# Designing a nanobody against a Flavobacteriaceae ankyrin repeat protein

The target is an ankyrin repeat domain-containing protein from Flavobacteriaceae, possibly just one domain of it. The site is a mostly helical surface where lysines and glutamates surround small nonpolar patches. All structures here are computed, and every effect on binding is a judgment drawn from a model's assessment of the predicted interface, with nothing measured.

Target sequence: MTNVNPFCVSIAKGDIETVKKLIELGTNINEKSNGMTPAMYAAKFNRCDILKLLIANGAKLKVKSTKGMTAMKYAKLHKAVDAEKVLAEALAKKKK

Starting nanobody (VHH): QVQLQESGGGLVQPGGSLRLSCAASGTIDDDNTLGWYRQAPGKERELVASILTEDFISYAESVEGRFTISRDNVKNTLYLQMNSLKPEDTAMYYCRDKDTGSWGQGTQVTVSS

Backbone model:
């Protein structure tokens, strides 16, 4: 994580208070860090509360990382079952 | 070119309540994230609340427990129920479609001292 920006580090660590403050300050919630979006980090580390927060603030869930993977793919690969459920709920309302 | 127009602002005493509405001139995509922002004199505009669906809502810490955001996708309208108002809630309130970047013109909320 040494080349991951502070926002995504806070997400990976599950520090929801810091994540909330950075969102309130206008952090770009879709900016990739080390090839992954904030939602992908939340999915990878099974941070379901943070993932819901990102979705509520406009997280793009269909984008792919530099490795060609979506947030759902990261959740499945890392057996992040709570993040999978959150992503499934959010994506079920999308038509494309 | 969907236009957003806020209403429901006004003067209220501390501890009072107001309900803000944001009407759209056309259809707002159900998949768009909508939000309320506010700007007090001399301060930066700040996020107050954000919503995608009833299951995906976020509030600024300063308003959590007092304000409730909701949306009506049939009427293409965004709401903000503001309870237990404080003088520090005095600001111009703006609605925003966070996917298109569109802003409303704002409605003034003044909580009397």
């Amino acid at each position: 994580m040494t080349n991951v920006n502070p926002f995504c580090v806070s997400i990976a660590k599950g520090d929801i208070e810091t994540v909330k403050k950075l969102i309130e300050l206008g952090t770009n919630i879709n900016e990739k860090s080390n090839g992954m979006t904030p939602a992908m980090y939340a999915a990878k580390f099974n941070r379901c509360d943070i993932l819901k927060l990102l979705i509520a603030n406009g997280a793009k869930l269909k984008v792919k990382s530099t490795k060609g993977m979506t947030a759902m793919k990261y959740a499945k690969l890392h057996k992040a079952v709570d993040a999978e459920k959150v992503l499934a709920e959010a994506l079920a309302k999308k038509k494309k | 070119q969907v236009q957003l127009q806020e209403s429901g602002g006004g003067l209220v005493q501390p501890g009072g309540s107001l309900r803000l509405s944001c009407a759209a001139s056309g259809t707002i995509d159900d998949d768009n994230t909508l939000g309320w922002y506010r700007q007090a004199p001399g301060k930066e505009r700040e996020l107050v609340a954000s919503i995608l669906t009833e299951d995906f809502i976020s509030y600024a810490e300063s308003v959590e427990g007092r304000f409730t955001i909701s949306r009506d996708n049939v009427k293409n309208t965004l709401y903000l129920q503001m309870n237990s108002l404080k003088p520090e809630d005095t600001a111009m309130y703006y609605c925003r479609d966070k996917d298109t970047g569109s802003w409303g013109q704002g409605t003034q909320v003044t909580v009397s001292s």

Numbering runs sequentially along each chain and follows no antibody scheme. Each mutant is compared with the parent sequence, meaning the best design up to that point.

## CDR3 and the contacts with target Asn57

The first mutant has glutamate in place of Asp99, a CDR3 residue that forms a salt bridge with target Lys60. Introduced into the binder, it gives a predicted affinity that is conserved, and Asp99 stays. Glu99 makes the same bridge, so either acid apparently reaches. Binder Asp55 also ends up near the like charge of target Glu89.

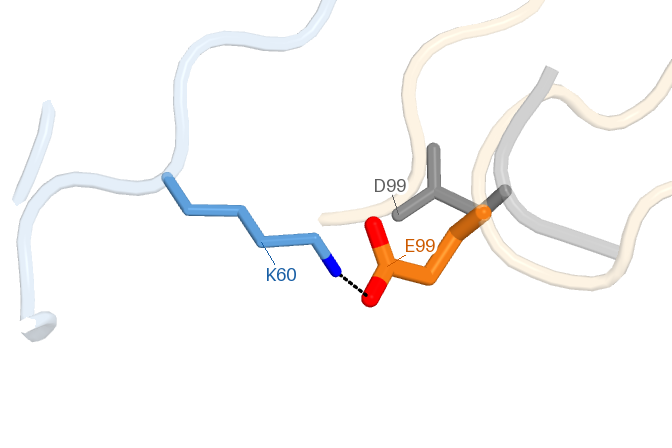
Glutamate in place of Asp99, with the old side chain gray, the new one orange and target Lys60 blue. Each close-up shows one of several predicted models, with close polar atoms joined by dashes; the discussion ignores those that don't recur across predictions.

Next is asparagine in place of Ser58, which hydrogen bonds from CDR2 to target Asn57. This mutant is predicted to be a far worse binder than the parent sequence and is dropped. The model cannot place it reliably on the target. One guess is that the amide's polar groups fail to find partners here.

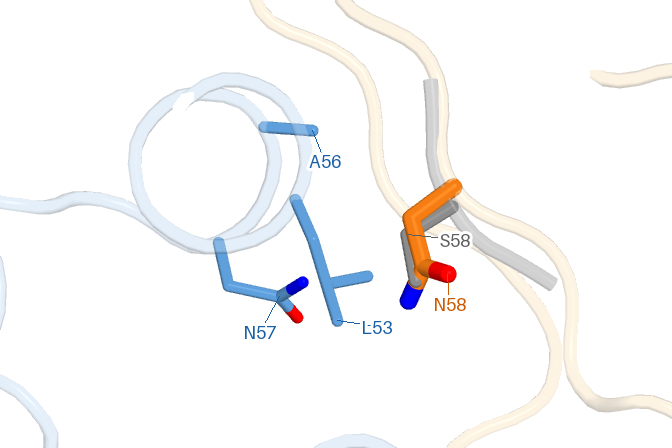
Asparagine in place of Ser58, with target Leu53, Ala56 and Asn57.

Binder Lys98 also hydrogen bonds to target Asn57, from CDR3. Introduce serine in place of Lys98 and what you get is a steep decline in predicted binding, so lysine stays. No dependable complex emerges, but serine is probably too short to span the gap.

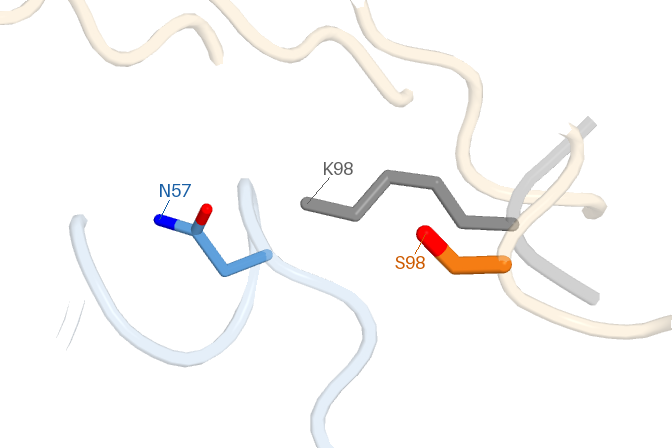
Serine in place of Lys98, with target Asn57.

## CDR1, CDR2 and the target's last helix

In CDR1, histidine in place of Asn32 changes a residue with no consistent target contact. Our model estimates that this boosts binding, and His32 joins the parent sequence. Histidine makes no consistent contact either, and binder Asp55 now sits near target Glu89, an unfavorable pairing. The contacts don't explain the gain.

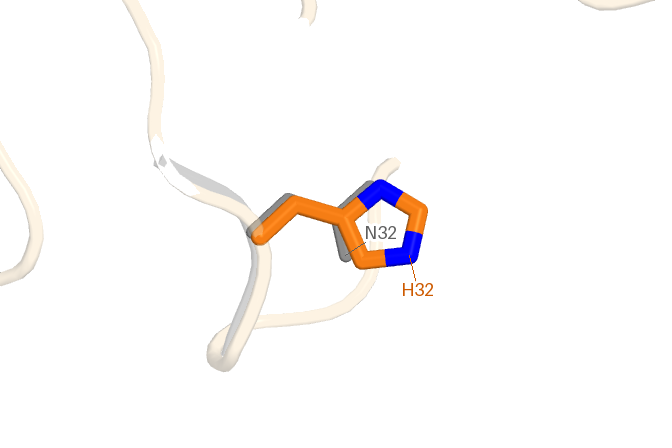
Histidine in place of Asn32, with no target residue near enough to draw.

Then comes asparagine in place of Asp55, the CDR2 acid next to target Glu89. In silico, this should raise affinity for the target, and it is carried forward alongside His32. Asn55 hydrogen bonds to Glu89 and rests against it. The likely benefit is that a neutral amide of similar size removes the repulsion and supplies a hydrogen bond donor.

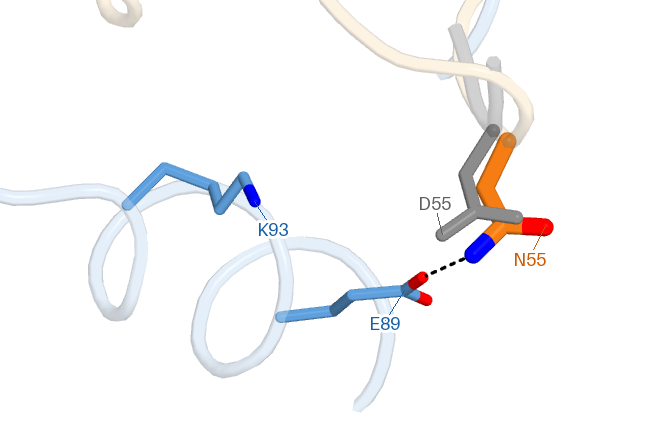
Asparagine in place of Asp55, with target Glu89 and Lys93.

Binder Thr53 lies against target Lys93. Serine in place of Thr53 gives a computed affinity that is about the same, so threonine remains. Ser53 keeps the contact, suggesting that threonine's methyl group adds little.

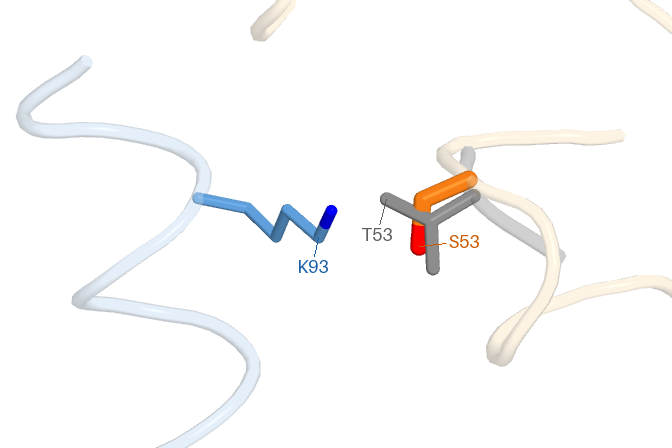
Serine in place of Thr53, with target Lys93.

Tyrosine in place of Phe56 adds a hydroxyl to a binder ring nestled among target Lys52, Ile55, Ala56, Val86, Glu89 and Ala90. The mutant is modelled as a much worse binder than the parent sequence and is set aside. Tyr56 keeps those neighbors and adds hydrogen bonds to Glu89 and the Val86 backbone, while binder Asn55 loses its packing against Glu89. Burying the hydroxyl and disturbing that neighbor may cost more than the new bonds repay.

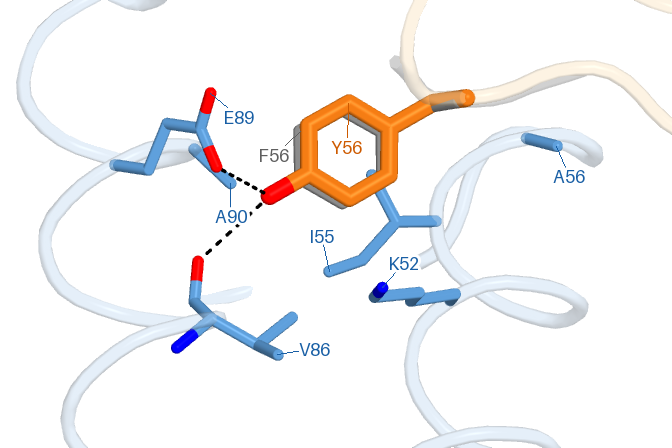
Tyrosine in place of Phe56, with target Lys52, Ile55, Ala56, Val86, Glu89 and Ala90.

## Around the target's Ala56 to Gly58 turn, and along CDR1

Binder Thr33 sits against target Asn57 and Gly58. Put phenylalanine in place of Thr33 and you get a sharp fall in predicted binding, so the edit is discarded. The model finds no convincing docking, plausibly because the ring is too bulky for this close approach.

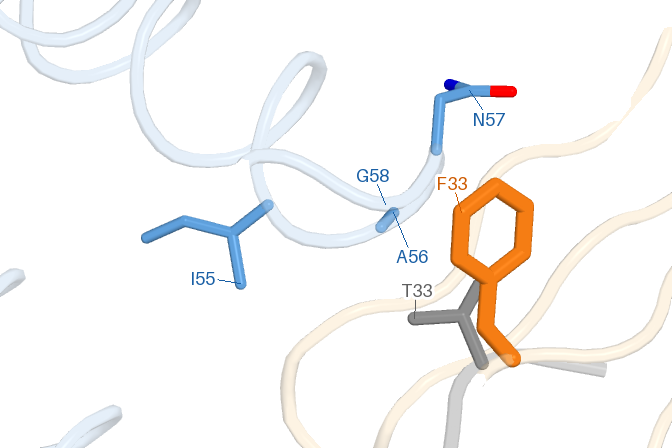
Phenylalanine in place of Thr33, with target Ile55, Ala56, Asn57 and Gly58.

Proline in place of Ile51 alters a CDR2 residue that only grazes target Ala56. Our model estimates that this greatly diminishes binding, and Ile51 stays. There is no trustworthy bound structure to inspect. Proline restricts the backbone and removes its NH, so it may distort the strand that supports CDR2.

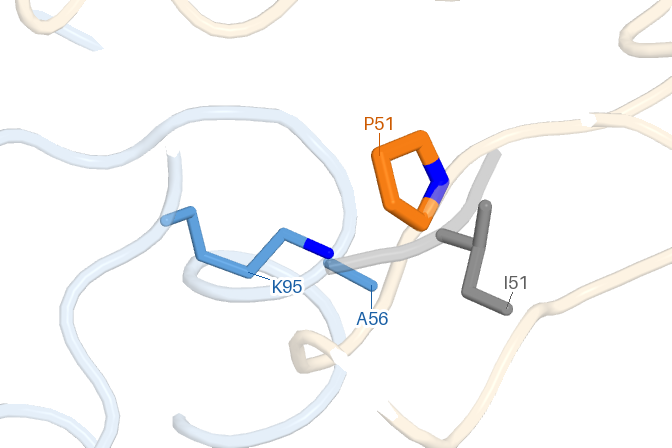
Proline in place of Ile51, with target Ala56 and Lys95.

Binder Asp29 has no lasting contact with the target. In silico, glycine in place of Asp29 should not appreciably alter affinity, and the parent sequence stands. Gly29 is equally unengaged. Binder Asp31 gains a backbone hydrogen bond with target Lys94, without evident benefit.

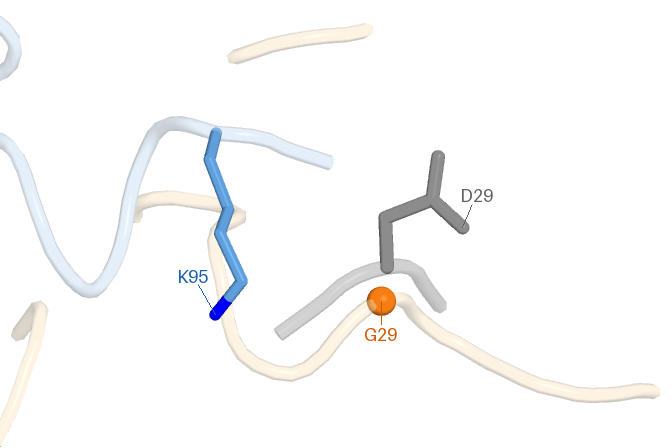
Glycine in place of Asp29, with target Lys95.

Binder Ser50 hydrogen bonds to the backbone of target Ala56 and leans on Asn57. Alanine in place of Ser50 gives a predicted affinity that is badly compromised, so serine is retained. Ala50 hardly reaches either residue, and binder Lys98 and Asp99 lose their bonds to target Asn57 and Lys60. Binder Asp30 gains packing and a salt bridge with target Lys93, and binder Asp31 a backbone hydrogen bond with target Lys94, but these don't compensate. The hydroxyl seems to help seat the whole nanobody.

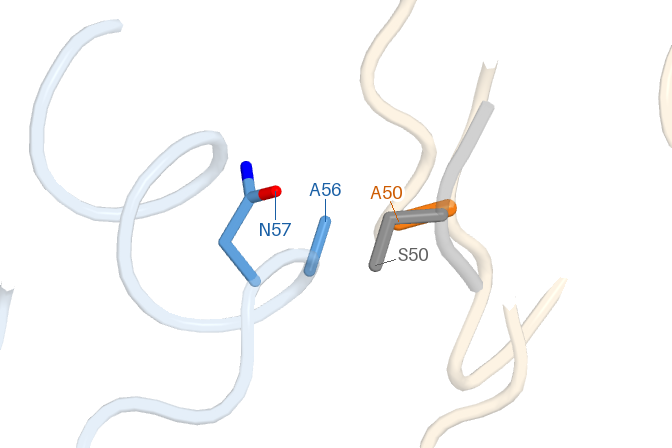
Alanine in place of Ser50, with target Ala56 and Asn57.

Asparagine in place of Asp29 neutralizes a CDR1 side chain that has no regular partner on the target. This mutant is expected to be about as good a binder as the parent sequence and is not adopted. Asn29 finds no partner either. Together with the glycine result, this suggests the charge is dispensable.

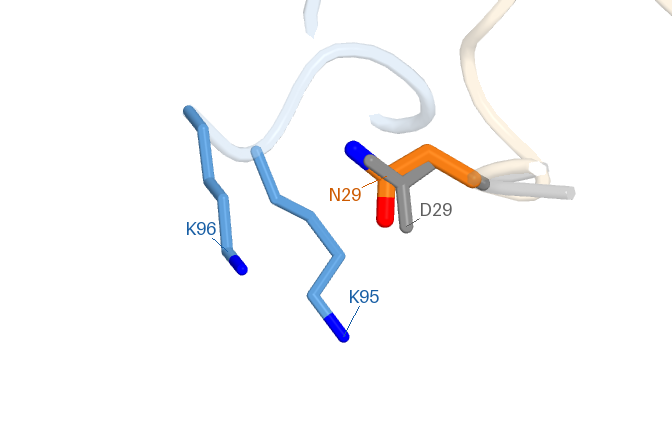
Asparagine in place of Asp29, with target Lys95 and Lys96.

Binder His32 likewise has no stable target contact. Introduce glutamate in place of His32 and the result is a decline in computed binding, so histidine stays. Glu32 also lacks stable contacts, leaving the cause unclear. Another acid directly after binder Asp29, Asp30 and Asp31 might change the loop's shape.

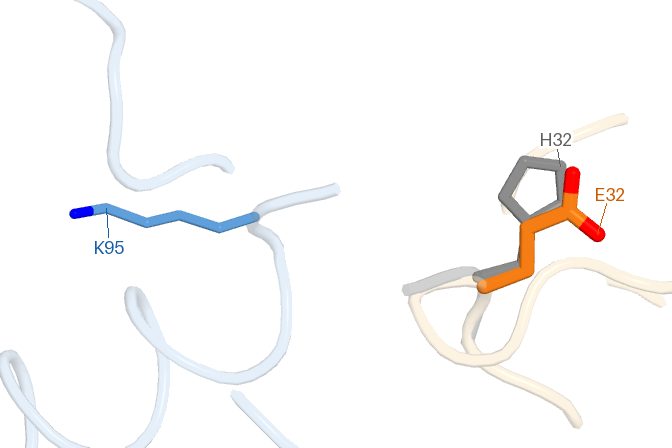
Glutamate in place of His32, with target Lys95.

Leucine in place of Ile51 moves a branch in a binder side chain that just brushes target Ala56. Our model estimates that it severely weakens binding, and the edit is dropped. Leu51 brushes Ala56 too, but target Asn57 loses both its packing with binder Thr33 and its hydrogen bond with binder Lys98. As with proline, the likely problem is lost structural support for neighboring contact residues.

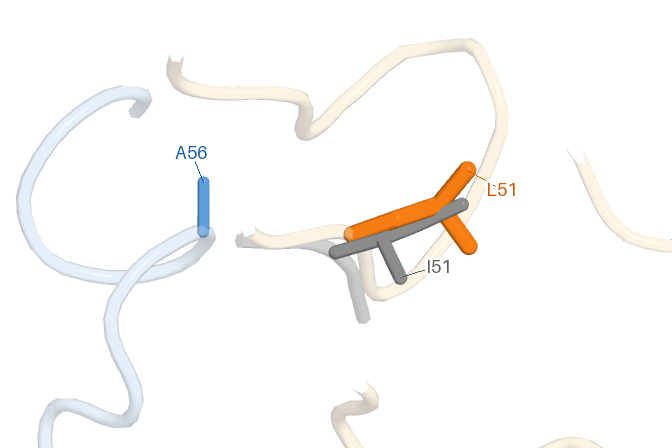
Leucine in place of Ile51, with target Ala56.

## Back to target Asn57 and the CDR2 face

Isoleucine in place of Lys98 changes the CDR3 residue that hydrogen bonds to target Asn57. In silico, this should lower affinity substantially, so Lys98 is kept. The binding geometry is too uncertain to read. With serine also faring poorly, the position appears to need both reach and a polar tip.

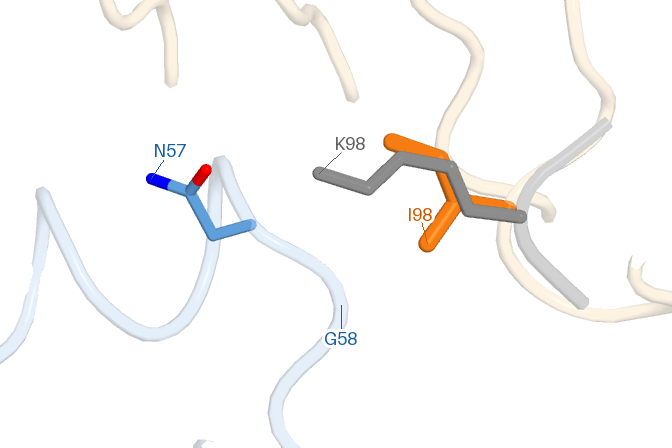
Isoleucine in place of Lys98, with target Asn57 and Gly58.

Tyrosine in place of Thr33 returns to the CDR1 contact with target Asn57 and Gly58. Introduced into the binder, it gives a modelled affinity that is heavily compromised, and threonine stays. As with phenylalanine, the complex has no reliable arrangement, which points to ring size as the shared problem.

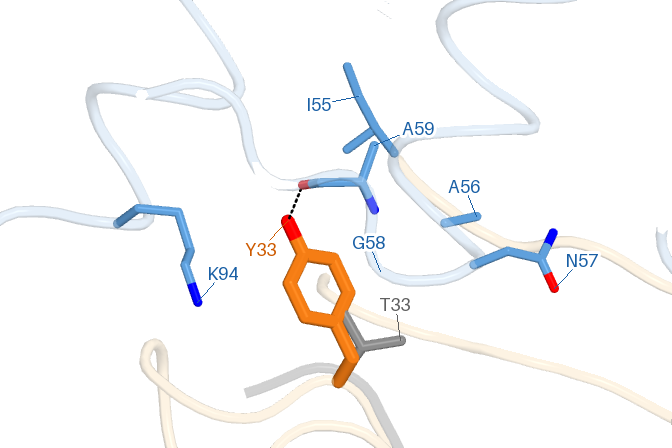
Tyrosine in place of Thr33, with target Ile55 through Ala59 and Lys94.

Aspartate in place of Thr53 puts an acid where the binder touches target Lys93. The mutant is predicted to bind about as well as the parent sequence, which is left unchanged. Asp53 lies against Lys93 without forming a salt bridge. Threonine, serine and aspartate all seem adequate for this contact.

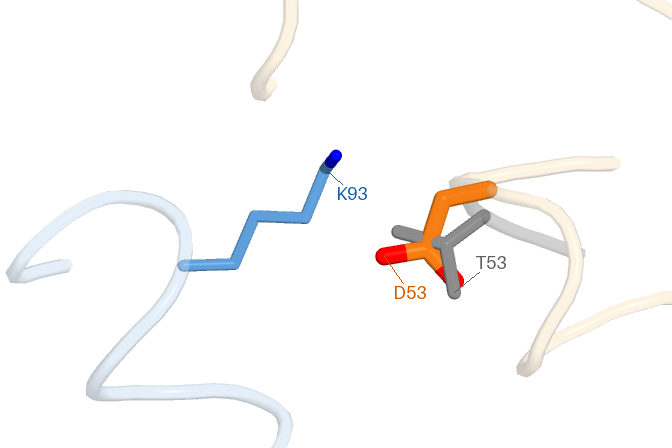
Aspartate in place of Thr53, with target Lys93.

Binder Ser58 still hydrogen bonds to target Asn57. Introduce methionine in place of Ser58 and what you get is an improvement in predicted binding, so the edit is kept. Met58 trades that bond for packing against target Lys20, Ile23 and Leu53. Target Asn57 gains a hydrogen bond from binder Ser50 and packing from binder Lys98. Binder Asp31 adds a backbone hydrogen bond with target Lys94, while binder Asp99 loses its bridge to target Lys60. Flexible, nonpolar methionine probably fills a hydrophobic patch that the shorter, polar serine and asparagine cannot use.

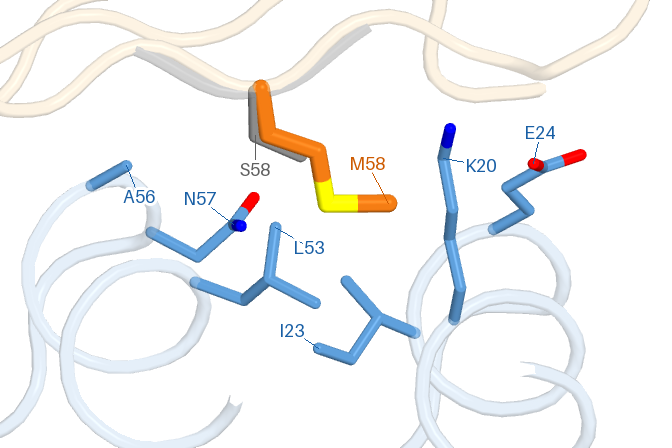
Methionine in place of Ser58, with target Lys20, Ile23, Glu24, Leu53, Ala56 and Asn57.

## The interface as a whole

The best design has histidine in place of Asn32, asparagine in place of Asp55 and methionine in place of Ser58. It is predicted to bind far better than the starting nanobody, with a confidently modelled interface.

Final sequence: QVQLQESGGGLVQPGGSLRLSCAASGTIDDDHTLGWYRQAPGKERELVASILTENFIMYAESVEGRFTISRDNVKNTLYLQMNSLKPEDTAMYYCRDKDTGSWGQGTQVTVSS

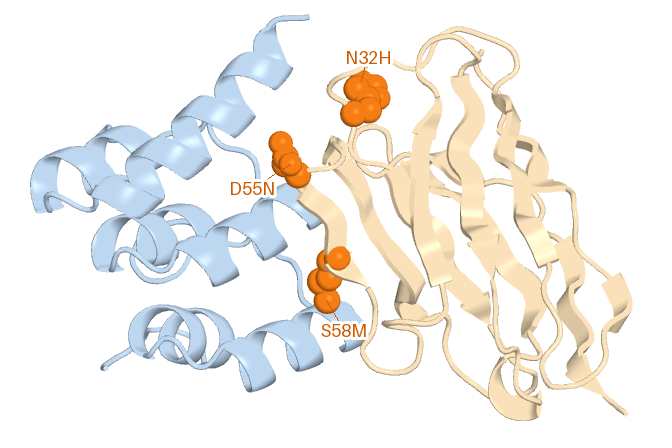
The final complex, with the target pale blue, the binder pale orange and the side chains that differ from the start as orange spheres.

The predictions favor nonpolar anchors in the binder's CDR2: phenylalanine at 56, between the helices bearing target Ile55 and Val86, and methionine at 58, against target Ile23 and Leu53. Around target Asn57 they favor a binder with compact Thr33, the Ser50 hydroxyl and long, polar Lys98, probably supported by Ile51. They also prefer a neutral amide to an acid at binder position 55, facing target Glu89, and histidine at 32 for reasons the contacts leave open.

Binder positions 29, 53 and 99 tolerate the substitutions tried. The changes to avoid in the binder, by these predictions, are aromatic rings at 33, a ring hydroxyl at 56, asparagine at 58, glutamate at 32, and giving up Ser50, Ile51 or Lys98, even for something as similar as leucine is to isoleucine.